# A minibinder against PTS sugar transporter subunit IIA

The binder covered a surface of PTS sugar transporter subunit IIA, from a Deltaproteobacteria bacterium, where a helix rich in leucine, serine and basic residues runs beside a loop and a histidine-bearing strand.

Target sequence: MNLEEVLLESCVISNLKASNKKDAIYEMCESLKKAGLIENVQEVVDVILEREKLGSTGIGEGIAIPHGKMKGIKNIFCVLGKSEKGIDFDSIDKKPVHIIVLLLAPEGSASMHLKMLSRISKILRDTHIRNRLLEMKDARDMYSYILEEDRKI

Starting binder, 67 residues: SEFLERILRRIRRTFPRDEFGYRVMINIYIDLVRESGEQGFSEEEEEEIEELLEEAFEELLGDDDDD

Structure prediction before any mutation:
């Protein structure tokens, strides 16, 4: 499963306006609604926040991968967001998050989101890739770049 | 459960604590605990999960075989 299959260019946000975790998740879920992939933004936000309560998806190094499972969808949907100012995600290393990858997966497909979680984590583990994303100001450049890096792994 | 305890021990044995791979695998473990619920996983589900975990370990161990 390639990132190209789950990430739309319109779901890449070059600089999140949000200042906190809840608002960042909401802003990212709005991109899914605008793309016609979900209908109820708050319902999706609630699903993801319920998962956050079990343990922060802020995995450190300025990265968070908030995720949740949803009835009524057939595929994984992905949103890539960058926050230049940083967002408090209760990350394991207590540092602000600057790169957020949101995953929304179908219920009954445990395997799909696990593979994507690990794949995204492998890409973002590379400090050079993170620094390149942080330098970019255009969502289209970020989209093309992350897909290019995904193809190399 | 016995299955979930085995997975957690493997994660801790495979990755040094506070390493990036450890943090990712702990997130996966949390997801598995939630999905197992009170009933746990069937044998078939456990086999599928183990295969997925092998792929995740391979992705996250970061072999420097410059691939």
């Amino acid at each position: 499963m390639n990132l190209e299959e789950v990430l739309l260019e319109s779901c890449v946000i070059s600089n999140l306006k949000a200042s906190n975790k809840k608002d960042a998740i909401y802003e990212m879920c709005e991109s899914l609604k605008k793309a016609g992939l979900i209908e109820n933004v708050q319902e999706v936000v609630d699903v993801i926040l319920e998962r956050e309560k079990l343990g922060s998806t802020g995995i450190g190094e300025g990265i968070a991968i908030p995720h949740g499972k949803m009835k009524g969808i057939k595929n994984i949907f992905c949103v890539l967001g960058k926050s230049e100012k940083g967002i408090d995600f209760d990350s394991i290393d207590k540092k602000p998050v600057h790169i957020i990858v949101l995953l929304l997966a179908p219920e009954g497909s445990a395997s799909m989101h696990l593979k994507m979680l690990s794949r995204i984590s492998k890409i973002l583990r590379d400090t050079h890739i993170r620094n390149r994303l942080l330098e970019m100001k255009d969502a289209r450049d970020m989209y093309s770049y992350i897909l290019e890096e995904d193809r190399k792994i | 459960s016995e299955f979930l305890e085995r997975i957690l021990r493997r994660i801790r044995r495979t990755f040094p604590r506070d390493e990036f791979g450890y943090r990712v695998m702990i997130n996966i473990y949390i997801d598995l605990v939630r999905e197992s619920g009170e009933q746990g996983f069937s044998e078939e589900e456990e086999e599928e999960i183990e295969e997925l975990l092998e792929e995740a370990f391979e992705e996250l161990l970061g072999d420097d075989d410059d691939d």

The binder's second helix reached across the target from Ile59 to Arg51 and Lys69, while its third followed the target helix from Ser111 to Arg125. All structures and effects here came from computation, not measurement. Each mutant was built on and compared with the template, the best design up to that point.

## The rim of the interface

The binder bearing E19N+E38K+D67Q was predicted to outperform the starting design and became the template. None of these positions touched the target steadily before or after, so contacts did not explain the gain.

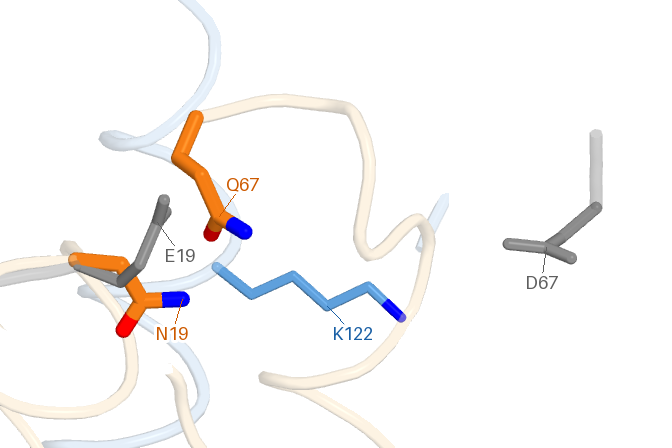
E19N and D67Q with target Lys122, showing old side chains in gray, new ones in orange and target residues in blue. These views use one predicted model apiece and draw its polar contacts as dashes; the description keeps to bonds found in a majority of the models.

Judged against the template, R23Y+F41Y+L52F conferred diminished predicted binding. Binder Tyr23 kept arginine's packing on target Ile59 and Ile92 but lost its hydrogen bond to the Ile59 backbone. Binder Tyr41 left target Ala110, and Phe52 traded target Ser111 for Leu114. No single cause could be separated out.

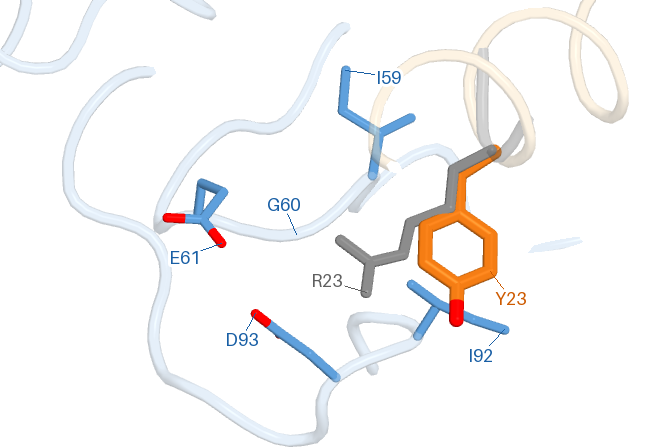
R23Y with target Ile59, Glu61 and Ile92.

For the E35H+D66E mutant, expected binding was on par with the template's. Binder His35 still touched target Ala110 but gave up the salt bridge to Lys69, suggesting that this charge pair was dispensable. Binder position 66 stayed out of steady contact.

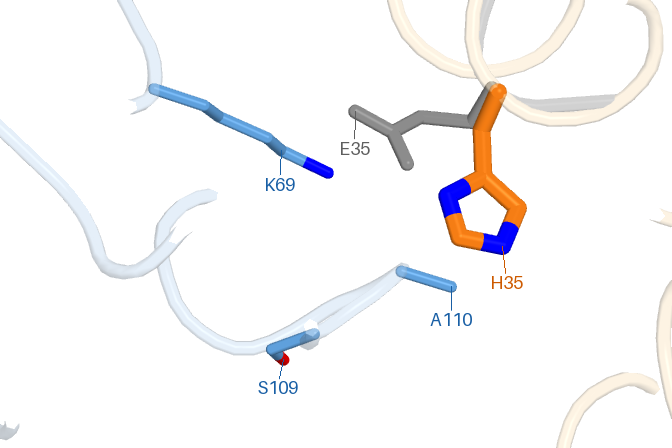
E35H with target Lys69 and Ala110.

With R34K+L52M in place, predicted binding stayed level. Binder Lys34 lay against target Leu54 as arginine had, both offering a long aliphatic stem. The flexible Met52 shifted from target Ser111 to Leu114 and kept Lys115.

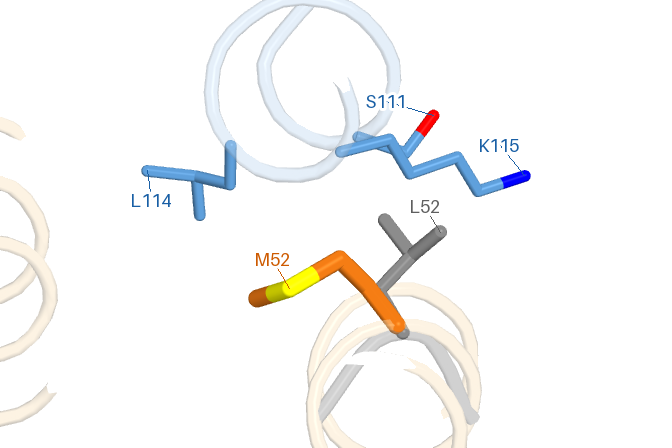
L52M with target Ser111, Leu114 and Lys115.

## Along the target's Ala110 to Lys122 helix

The binder bearing L32Y+E55D was predicted to underperform the template. Binder Tyr32 hydrogen-bonded to the backbone of target Ala110, but Glu35 lost its packing there, and the shorter Asp55 no longer reached target Lys115. The new bond apparently did not offset the rest.

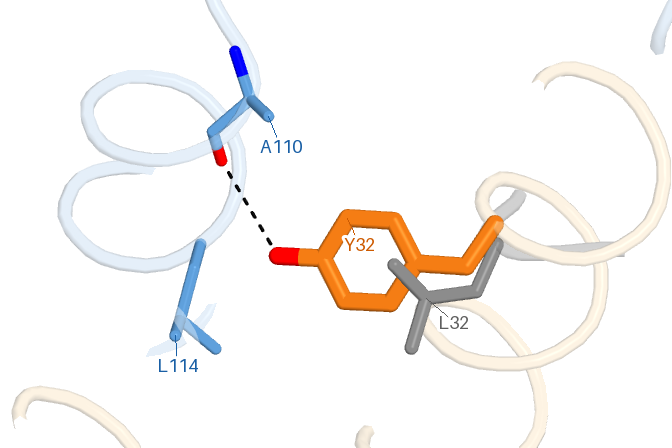
L32Y with target Ala110 and Leu114.

Relative to the template, L52F+E59G weakened predicted binding. Binder Phe52 again exchanged target Ser111 for Leu114. Gly59, lacking a side chain, lost glutamate's hydrogen bond to target Ser118 and most of its contact with Lys122. Glycine also tends to destabilize helices.

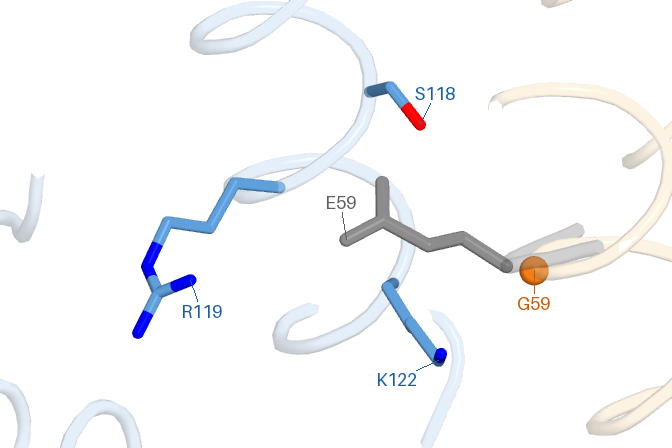
E59G with target Ser118 and Lys122.

For V24L+I49F+D66Y, expected binding was weaker than the template's, despite added contacts. Binder Phe49 spread over target Ala110, Ser111 and Leu114, Tyr66 reached Arg125, and Leu24 stayed on Ser121. Binder Glu59 lost its bond to target Ser118, perhaps because the extra bulk shifted the helices.

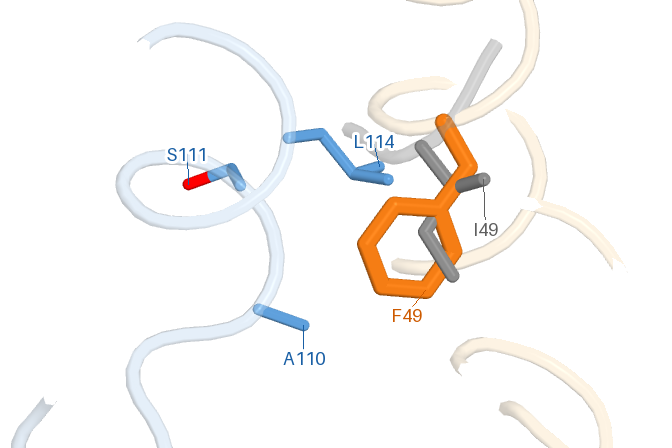
I49F with target Ala110, Ser111 and Leu114.

## From the target's Arg51 to its Arg125

With N27Y+R34Y+E35Y in place, predicted binding fell. Binder Tyr27 kept a bond to the target Ser56 backbone but lost asparagine's hydrogen bonds to Arg51, a plausible cost at the center of the site. Binder Tyr34 stayed on target Leu54, while Tyr35 lay against Lys69 and His113 without a salt bridge.

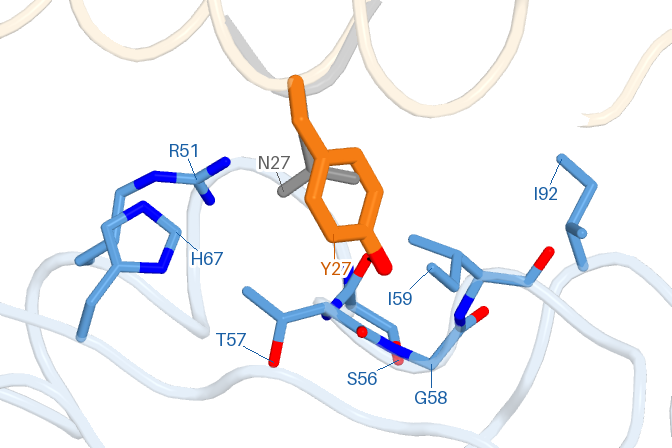
N27Y with target Arg51, Ser56, Thr57 and Ile59.

The binder bearing V24N+I30V+D63W was predicted to fall far below the template. Binder Asn24 replaced nonpolar packing on target Ser121 with a hydrogen bond, which may not have repaid the cost of burying an amide. Val30 kept isoleucine's partners. Trp63 settled on target Glu61, Leu124 and Arg125, possibly displacing binder Phe20 and Leu60, which both lost Arg125.

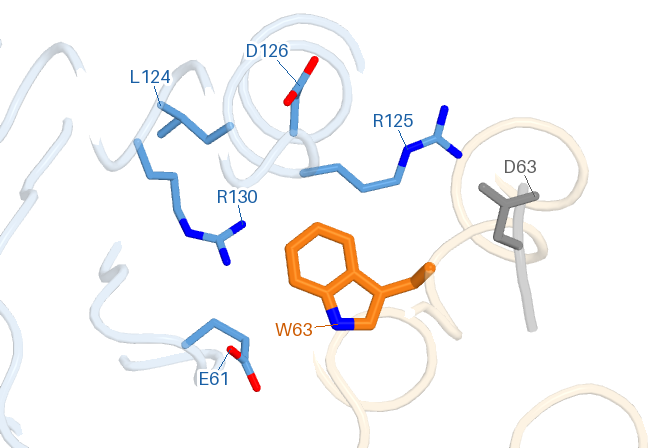
D63W with target Glu61, Leu124 and Arg125, the old binder laid onto the new pose.

Against the template, N27S+E35I+E55Q gave diminished predicted binding. Binder Ser27 still bonded to target Arg51 but seemed too short for Ser56 and Thr57. Binder Ile35 could not form the salt bridge to target Lys69, and Gln55 lost a marginal contact with Lys115.

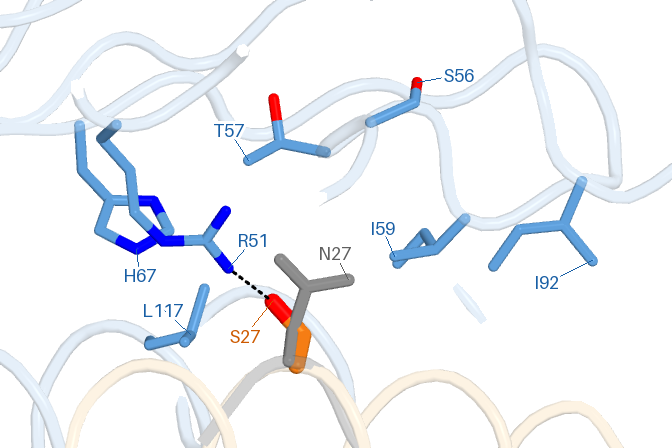
N27S with target Arg51, Ser56 and Thr57.

For R23Q+L52A, expected binding matched the template's. Binder Gln23 rested on target Ile59 and Ile92 without the backbone hydrogen bond. The small Ala52 touched target Ser111, Leu114 and Lys115, while binder Ile49 and Leu53 gained packing, as though the helix sat closer. Binder Asn27 lost its bond to target Ser56.

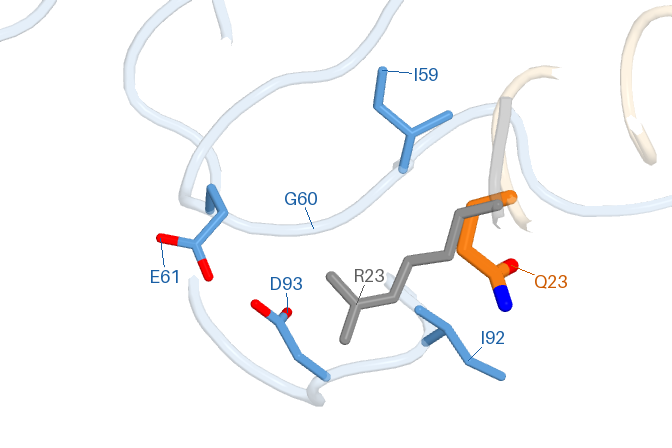
R23Q with target Ile59 and Ile92.

## Around the target's Ser121 and Lys122

With A56E+E59P in place, predicted binding dropped. Binder Glu56 bonded to target Ser118 and paired with Lys122, but Pro59 lost its hold on both. Proline lacks the backbone NH that a helix needs, so distortion may have outweighed the new polar contacts.

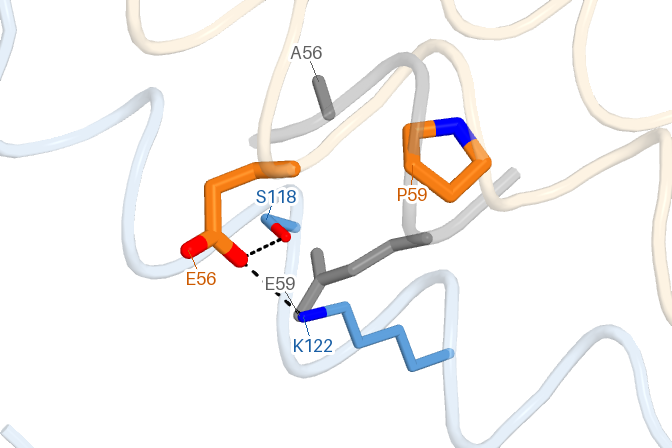
A56E and E59P with target Ser118 and Lys122, the old binder laid onto the new pose.

The binder bearing F20Y+E59L was predicted to outperform the template and replaced it. Binder Tyr20 kept the ring's packing on target Ile59, Ile63, Ser121 and Arg125, lost Glu61, and added a hydrogen bond to the Ser121 backbone. Binder Leu59 traded the Ser118 hydrogen bond for packing on target Ser118, Arg119 and Lys122, whose long basic side chains have nonpolar stems that suit leucine. Either mutation could have supplied the gain.

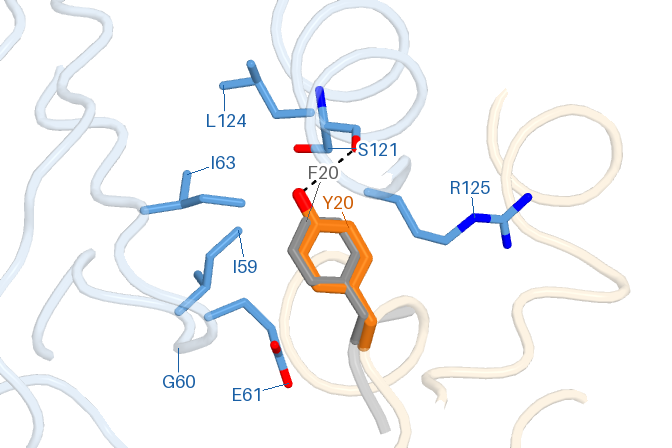
F20Y with target Ile59, Ile63, Ser121 and Arg125.

Judged against this template, G21Y+I30L+L52A conferred improved predicted binding and was carried forward. Binder Tyr21 packed on target Lys122 and Arg125, where glycine had made no steady contact. Ala52 again added target Leu114, while Leu30 only grazed Arg51 and Leu54, and binder Asp31 lost target His113. Since L52A had appeared in a neutral mutant, the new ring was a plausible but unproven source of the gain.

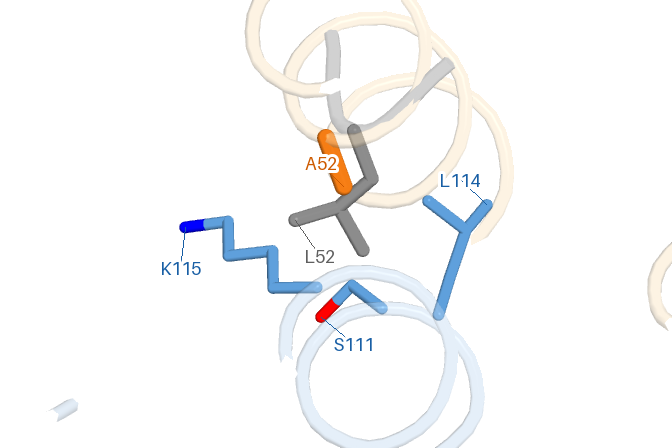
L52A with target Ser111, Leu114 and Lys115.

## The target's Ile59 loop and the polar edges

For R23A+R34A+D64M, expected binding was on par with the template's. Binder Ala23 still touched target Ile59 and Ile92, Ala34 only brushed Leu54, and Met64 lost aspartate's salt bridge to Lys122. Binder Val24 gained target Ile59 and Asn27 regained its Ser56 bond, which may have compensated.

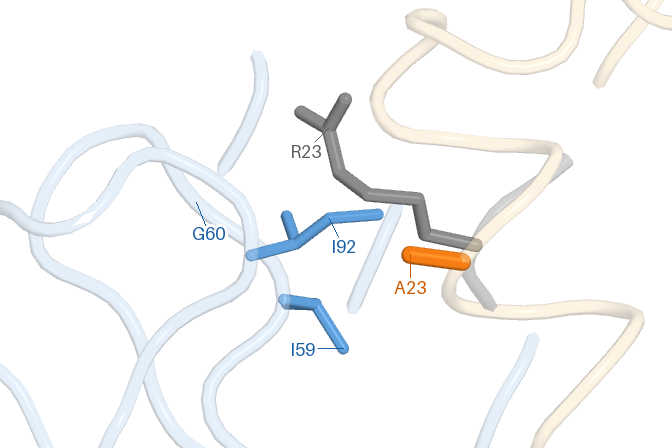
R23A with target Ile59, Gly60 and Ile92.

With R23A+E35D+D63A in place, predicted binding stayed level. Binder Ala23 again lacked the bond to the target Ile59 backbone, Asp35 preserved the salt bridge to target Lys69, and Ala63 grazed Lys122. Arginine thus appeared unnecessary at binder position 23.

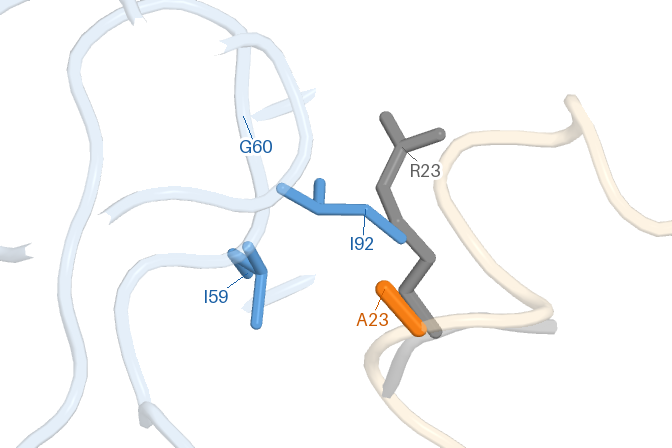
R23A beside target Ile59 and Ile92.

## What the target wants from a binder

The best design combined E19N+E38K+D67Q, F20Y+E59L and G21Y+I30L+L52A. Its modelled interface was confident, and it was predicted to bind far better than the start.

Final binder: SEFLERILRRIRRTFPRDNYYYRVMINIYLDLVRESGKQGFSEEEEEEIEEALEEAFELLLGDDDDQ

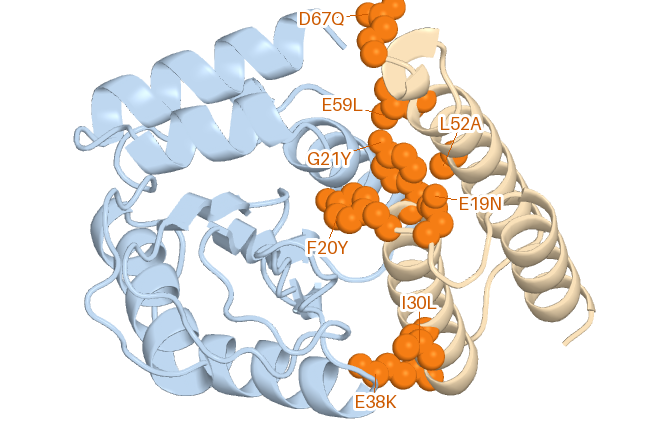
The final complex, with the target pale blue, the binder pale orange and side chains that differ from the start as orange spheres.

The predictions favored tyrosines at binder positions 20 and 21 and leucine at 59, covering the target from Ser118 to Arg125, though each arrived with other mutations. At the center, they favored keeping binder Asn27, which reached both target Arg51 and Thr57, and the compact Val24 against Ser121. Binder Asp31, paired with target Arg51 and His67, and Ile28, on Leu114 and Leu117, also carried the interface but were never varied.

Binder position 52 accepted alanine, leucine or methionine, whereas both phenylalanine mutants fared worse. Positions 23 and 34 tolerated alanine, and 35 tolerated aspartate or histidine. The predictions argued against glycine or proline at binder position 59 and, more tentatively, against replacing Glu55 or adding large rings at 27, 32, 49 and 63.